# Mutating a nanobody against a Spirochaetota glutaredoxin

The target is a glutaredoxin from Spirochaetota: MWGKKTKQPQGSPLESIPFTTVEGHQATQPLTVFALSTCGFCRRAITFLNDSGVAYRYVYMDKLDKPSQDAVRAYVKQTFHTMLSYPFLCIGEDDYLTGFIRASWEKELGNG

The starting binder is a 112-residue nanobody: EVQLVESGGGLVQAGGSLRLSCVASGITDGLYQMAWYRQPPGNERDWVATIYEEETDYADSVKGRFTVSRDNAKNTLYLQMNSLEPEDTATYYCWDNYRQIWGQGTLVTVSS

Structure prediction before any mutation:
């Protein structure tokens, strides 16, 4: 078994979503952010990730067409058993953080 | 055990104002990051405003018209809505990010 939780693609339901990929050092699990382009706390979360140097991908939900938005909402509900709120950080498919609280996000990334 | 109860919704004419309240009951350690979301009829729940500590942020569509605030002594979150437009018609939900709970919602109807 290869390092599937850190190297495997995020689920097939998101295959058509036009993520922006940010290069960096690999976290223990793949990182995906769902954000809004008009949300200040979302911008702070993305800036924090950029400053940390970690590899991640993100997409702005407000830039997606409706079928893509519905797919993301369904994915979050089925995978993490919660309703999408912003910013939403997927940590592989095992865990998540939502809302930007710097201390919480620092703690999560430090344990890689 | 912890519940969020919104109130203050109702019918208002365009250009009018309303103040929504969200009382958090059953808490002993205060409010942290809180937010307002709204769900227009037939649509998905959209972000409106977030407050964390002394920082606030707003969706572009409400910026300058809505103000989020809180009273920690009463464990209450507020949304002051001014210059209301028919497009503000929605059920408004309180979101407690730390506790991951939603309120029941309060309906705001803005008539032209």

The site spans target Cys39 and the helix carrying Gly40, Phe41 and Arg44, the loop around Ser85, and the stretch from Tyr96 to Ile101. At the outset, the nanobody's CDR2 faces the helix, CDR1 and CDR3 meet target Gly99, and framework residues Tyr37, Arg45 and Trp47 cover the neighbouring loops. Numbering is sequential along each chain rather than by an antibody scheme, and all mutations are in the binder.

Every structure and binding outcome here is a computer prediction, not a measurement. Each trial is made from, and compared with, the best design so far, called the working design.

## Trial 1: Q33M/Y52S/N97S

Q33M/Y52S/N97S gives much higher predicted affinity. In CDR1, Gln33 touched target Gly99 and hydrogen-bonded to the Phe100 backbone. Methionine gives up that bond but reaches across target Phe41, Gly99, Phe100 and Ile101, a largely nonpolar patch that plausibly suits its flexible, hydrophobic chain. Binder Ser52 keeps the tyrosine's contact with target Phe41, while Ser97 only grazes the target. Binder Trp95 also gains a hydrogen bond to target Ser85. The three mutations share the credit and become the working design.

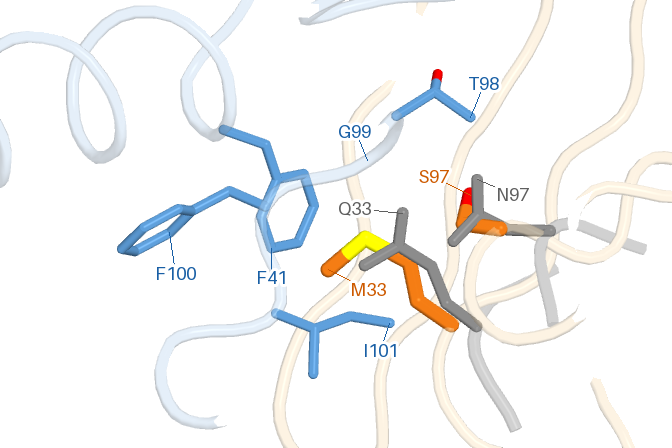
Q33M and N97S beside target Phe41 and Thr98 to Ile101, with old side chains gray, new ones orange and target residues blue. Each close-up shows one of several predicted models, with close polar atoms joined by dashes; the text counts only contacts that most of the models share.

## Trial 2: E55D/S97A

E55D/S97A scores plainly above the working design. The shorter acid in CDR2 keeps the salt bridge to target Arg44, perhaps with less flexibility to lose, and Ala97 is as marginal a contact as serine was. Binder Gln100 moves its backbone hydrogen bond from target Tyr96 to Thr98, while binder Trp95 loses its bond to target Ser85 and meets Gly99. These exchanges don't clearly explain the gain. Both mutations are kept.

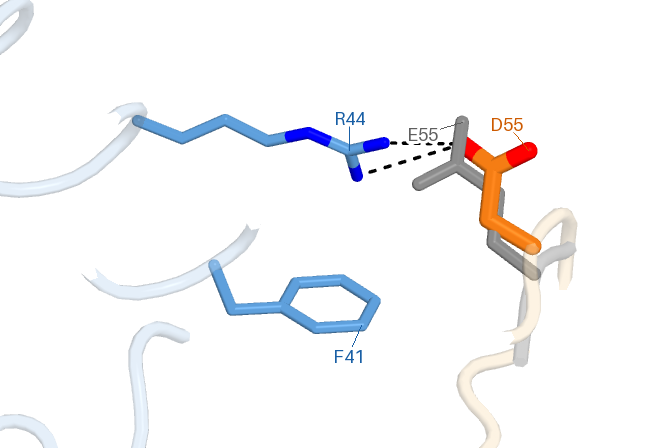
E55D with target Phe41 and Arg44.

## Trial 3: D55Y/Y58G

D55Y/Y58G is predicted to be severely damaging, and the model cannot place the binder reliably. Tyrosine lacks the charge that paired Asp55 with target Arg44. Binder Tyr58 only brushed target Thr38, but glycine there might loosen CDR2.

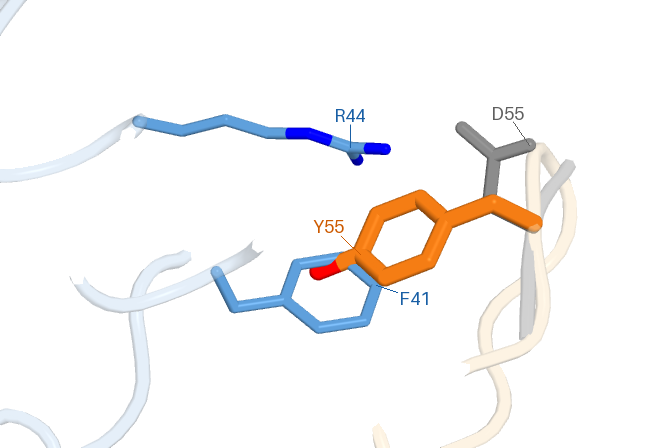
D55Y laid onto the earlier pose, near target Phe41 and Arg44.

## Trial 4: D55W/Y58L

With D55W/Y58L, predicted affinity is far lower and the binding mode is uncertain. Position 58 keeps a sizeable side chain this time, so suspicion falls on the shared loss of the acid facing target Arg44, although neither trial isolates it.

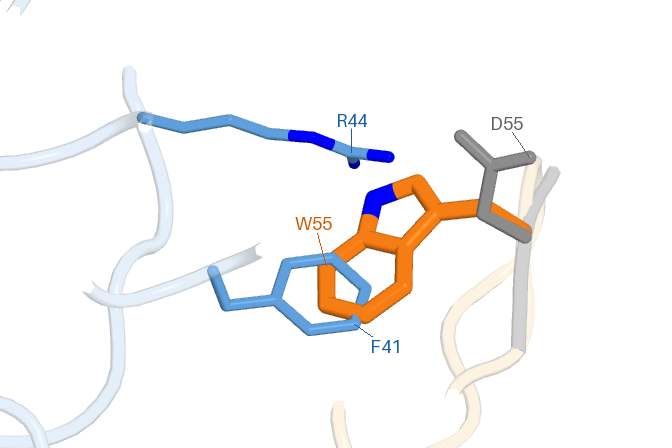
D55W superposed on the earlier pose, with target Phe41 and Arg44.

## Trial 5: D57I/Q100F

D57I/Q100F scores far below the working design and yields no dependable structure. Binder Asp57 lay against target Phe41 and hydrogen-bonded to the Gly40 backbone, while binder Gln100 bonded to the Thr98 backbone. Neither new side chain can make such bonds.

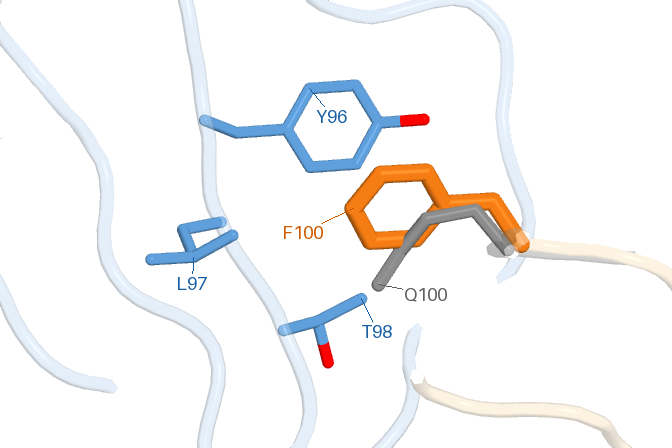
Q100F laid onto the earlier pose, beside target Tyr96, Leu97 and Thr98.

## Trial 6: M33I/D55W/Y58S

Predicted affinity is plainly lower for M33I/D55W/Y58S, and the nanobody docks differently. Ile33 sits against target Asp70, Arg73 and Ala74, away from methionine's hydrophobic patch. Trp55 skims target Arg73 and Met83 in place of the Arg44 salt bridge, and Ser58 has no stable partner. Changing two anchoring residues together may be what displaces the binder.

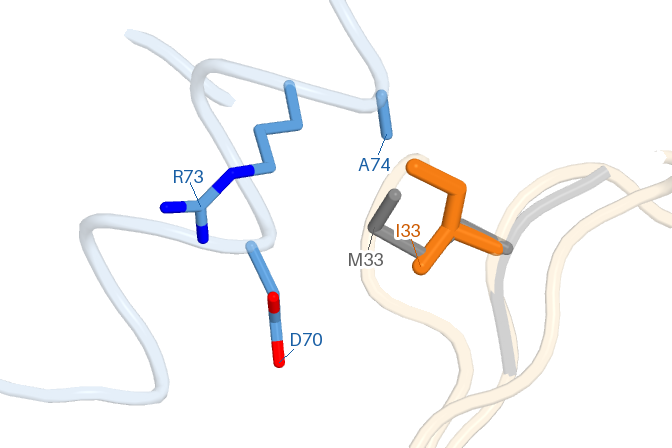
M33I near target Asp70, Arg73 and Ala74, with the old binder laid onto the new pose.

## Trial 7: T50R/Y98V

T50R/Y98V is predicted to do heavy damage, leaving the complex ill defined. Binder Thr50 rested against target Phe41, where a long, charged arginine may not fit. In CDR3, valine has less reach than the tyrosine that covered target Ile101. Either could be responsible.

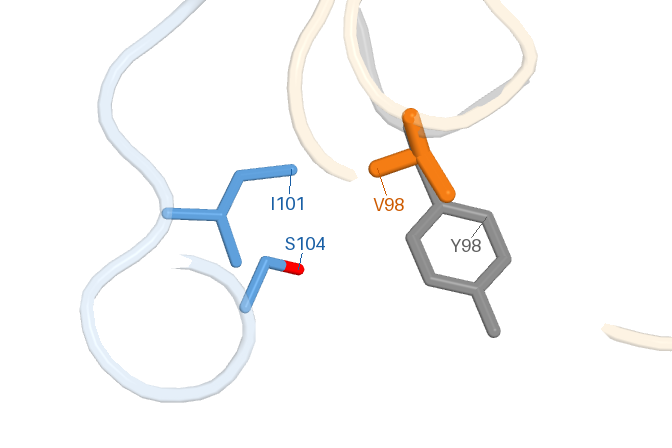
Y98V placed on the earlier pose, with target Ile101 and Ser104.

## Trial 8: D55N/D57E

D55N/D57E, conservative as it looks, scores far below the working design. The pose changes, and neutral Asn55 finds no lasting contact. Glu57 leaves target Gly40 and Phe41 for a salt bridge with Lys66, close to the like-charged Asp70. This suggests that both the charge and the reach of the CDR2 acids matter.

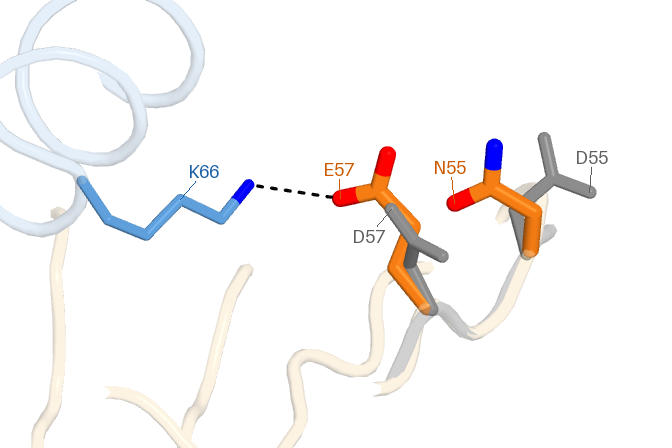
D57E and D55N with target Lys66, the old binder laid onto the new pose.

## Trial 9: S52Y/A97N/Q100G

S52Y/A97N/Q100G brings much lower predicted affinity. The restored Tyr52 touches target Phe41 and Ile101, and Asn97 hydrogen-bonds to the backbone of target Thr98 and Gly99. However, Gly100 loses glutamine's bond, binder Met33 leaves target Phe100, and binder Trp95 leaves target Thr98 and Gly99. The larger residues at 52 and 97 may make their own contacts at their neighbours' expense.

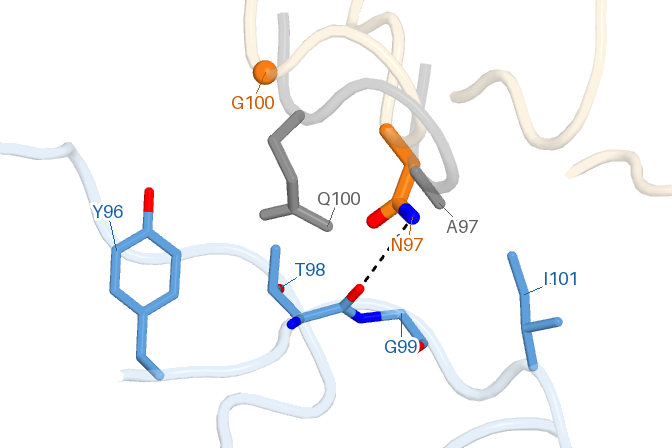
A97N and Q100G with target Tyr96, Thr98, Gly99 and Ile101.

## Trial 10: D55S/A97S

The pair D55S/A97S is predicted to be very damaging, and no trustworthy pose emerges. Serine at 97 was already compatible with this interface in trial 1, so losing the salt bridge to target Arg44 is the likelier cause.

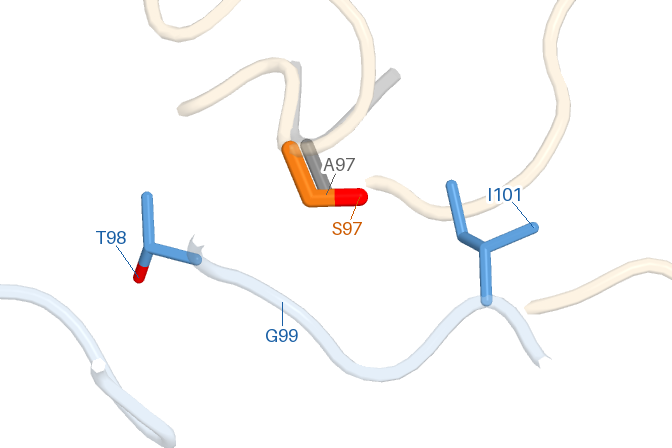
A97S laid onto the earlier pose, near target Thr98, Gly99 and Ile101.

## Trial 11: A97T/Q100H

A97T/Q100H scores plainly below the working design. Thr97 settles against target Gly99, which binder Trp95 no longer touches. His100 lies against target Tyr96 and Thr98 but lacks glutamine's backbone hydrogen bond. The added packing apparently fails to repay those losses.

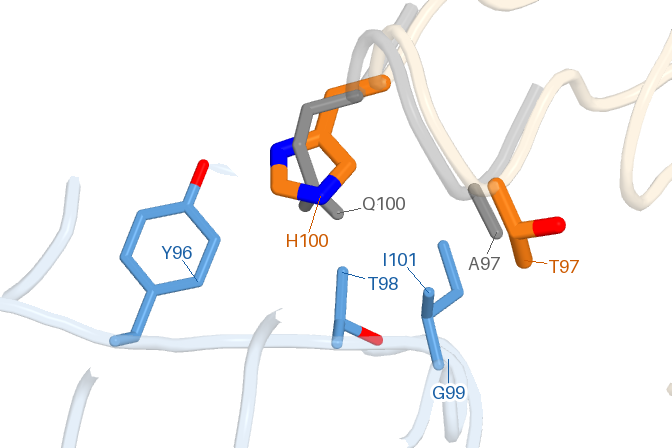
Q100H and A97T beside target Tyr96, Thr98, Gly99 and Ile101.

## Trial 12: D57K/Y58F/A97T

For D57K/Y58F/A97T, predicted affinity is far lower, with no reliable docking. The changes at 58 and 97 are chemically modest and affect light contacts. Lys57 is more suspect: target Gly40 lies at the start of a helix, where exposed backbone NH groups generally favor an acid over a cation.

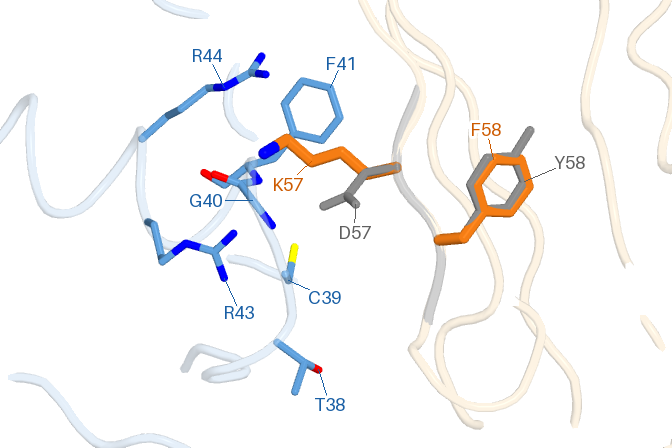
D57K and Y58F on the earlier pose, with target Thr38 to Phe41, Arg43 and Arg44.

## Trial 13: M33Q/Q100N

M33Q/Q100N falls far below the working design in score, and its placement is unresolved. Glutamine returns a polar group to the patch formed by target Phe41, Phe100 and Ile101. Asparagine at binder position 100 may be too short to reach the target Thr98 backbone.

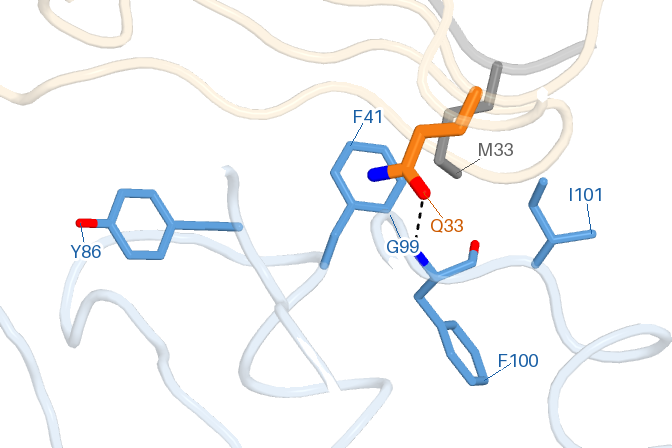
M33Q with target Phe41, Tyr86, Gly99, Phe100 and Ile101.

## Trial 14: D57V/A97F

Predicted affinity is much lower with D57V/A97F, and the model settles on no convincing complex. Valine cannot reproduce the hydrogen bond to target Gly40, and phenylalanine may crowd target Thr98, Gly99 and Ile101, which alanine only skimmed.

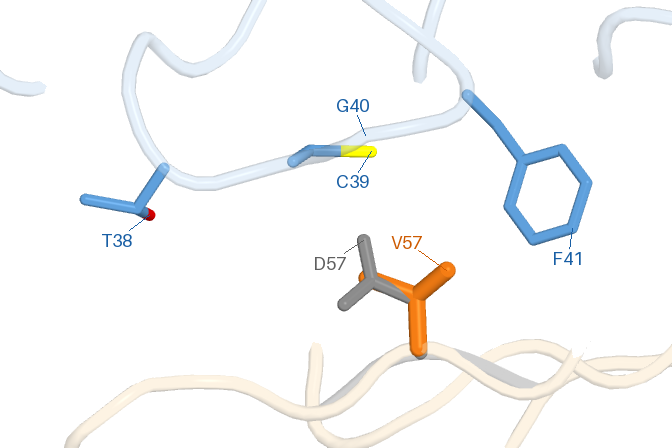
D57V laid onto the earlier pose, beside target Thr38 to Phe41.

## Trial 15: M33I/D57W/Y98S

M33I/D57W/Y98S is predicted to be strongly damaging. Without a dependable pose, the causes are conjecture: branched isoleucine lacks methionine's reach, tryptophan replaces the compact acid at target Gly40, and serine removes the ring that met target Ile101.

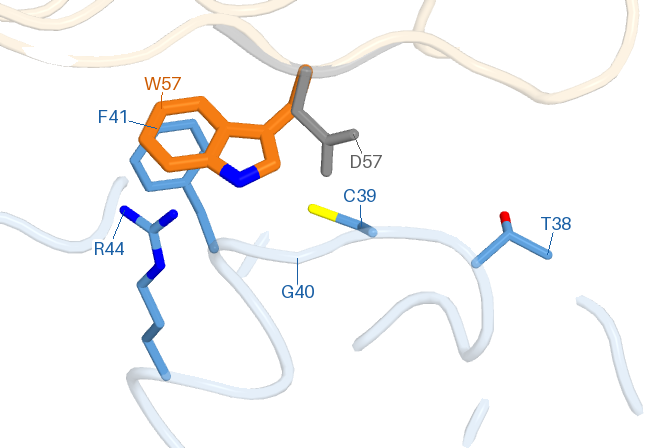
D57W superposed on the earlier pose, with target Thr38 to Phe41 and Arg44.

## Trial 16: D57N/Y98R

D57N/Y98R scores far below the working design, its orientation left uncertain. Asparagine keeps aspartate's shape and can still accept a hydrogen bond, hinting that charge matters near target Gly40. But Arg98 also replaces an aromatic partner of target Ile101 with a cation, so the effects cannot be separated.

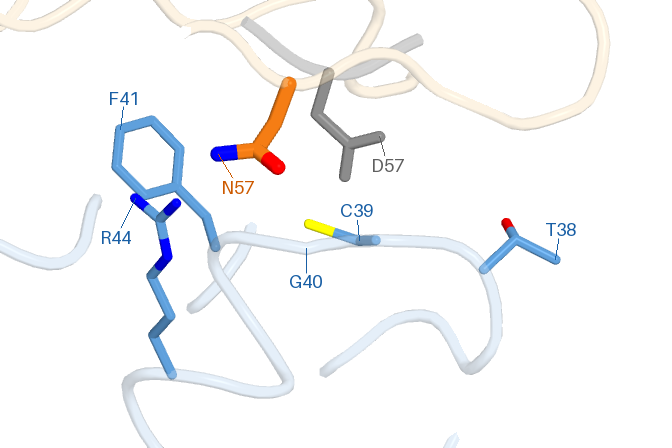
D57N near target Thr38 to Phe41 and Arg44.

## Trial 17: D57L/Y98R/Q100L

With D57L/Y98R/Q100L, predicted affinity is again far lower and no credible arrangement is found. The leucines remove the side-chain groups that bonded to the backbone of target Gly40 and Thr98, while arginine brings charge toward nonpolar target Ile101.

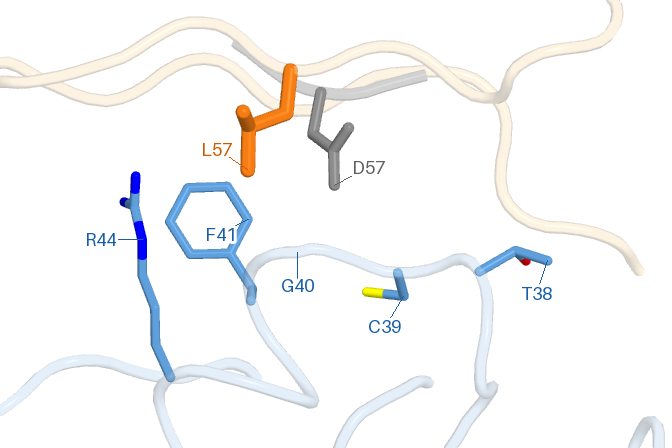
D57L with target Thr38 to Phe41 and Arg44.

## Trial 18: W95Q/A97S

W95Q/A97S is predicted to be highly advantageous. Binder Trp95 lay across target Ser85, Thr98 and Gly99, whereas the slimmer glutamine hydrogen-bonds to Ser85. Binder Ser97 now rests against target Thr98, binder Gln100 shifts its bond back to the target Tyr96 backbone, and framework Trp102 gains a bond to target Thr82.

Removing the bulky indole may let CDR3 seat better on this polar surface. Ser97 made only glancing contact alongside Trp95 in trial 1, which fits that reading, though neither mutation is tested alone. Both join the working design.

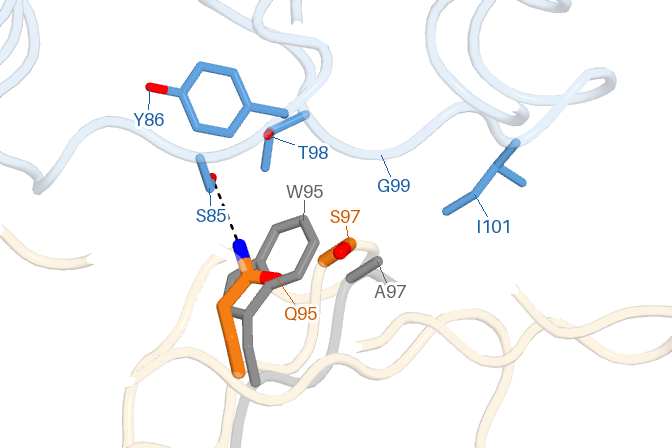
W95Q and A97S with target Ser85, Tyr86, Thr98, Gly99 and Ile101.

## Trial 19: S52N/D55K

S52N/D55K scores far below the new working design. Asn52 still touches target Phe41, but Lys55 puts a positive charge against target Arg44, probably turning attraction into repulsion. Binder Ser97 also loses target Thr98, and binder Trp102 loses its bond to target Thr82.

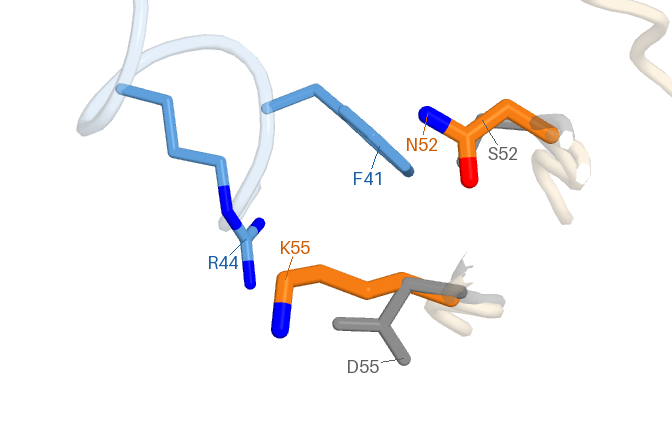
D55K and S52N beside target Phe41 and Arg44.

## The resulting design: Q33M/Y52S/E55D/W95Q/N97S

The best design overall comes from trial 18, with a confidently modelled interface and predicted affinity far higher than at the start.

Its sequence is: EVQLVESGGGLVQAGGSLRLSCVASGITDGLYMMAWYRQPPGNERDWVATISEEDTDYADSVKGRFTVSRDNAKNTLYLQMNSLEPEDTATYYCQDSYRQIWGQGTLVTVSS

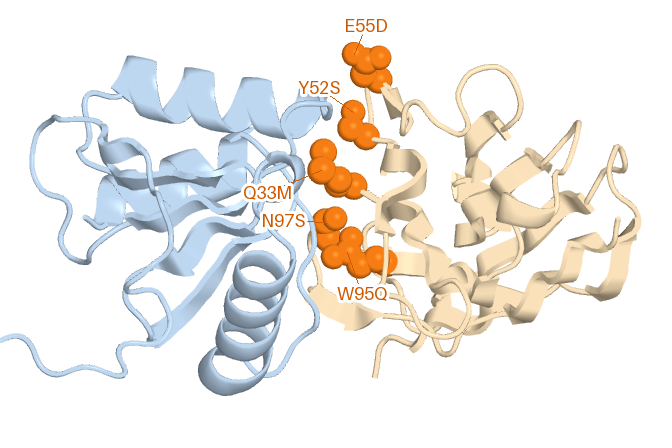
The whole final complex, with the target pale blue, the binder pale orange and side chains that differ from the start as orange spheres.

## What this target wants from a binder

The predictions favor two short acids in CDR2: Asp55 to pair with target Arg44, and Asp57 to hydrogen-bond to the target Gly40 backbone. Every variant lacking an acid at 55 or aspartate at 57 scores lower, though each carries other mutations too.

Around target Phe41 and Ile101, they favor flexible, hydrophobic Met33, small residues at binder positions 50 and 52, and aromatic Tyr98. Elsewhere in CDR3, they favor glutamine at 95 for target Ser85, serine or alanine at 97, and glutamine at 100 to reach the target strand's backbone.

The framework carries part of the interface as well. Binder Tyr37 bonds to the target Tyr86 backbone, Trp47 covers target Leu36 and Cys39, and Arg45 and Trp102 meet target Met83. These positions are never varied, nor is binder Glu44, which remains near the like-charged target Asp70.

The predictions argue against positive charge at binder positions 50, 55, 57 or 98, bulk at 97, and trading the hydrogen-bonding side chains at 57 and 100 for hydrophobic ones.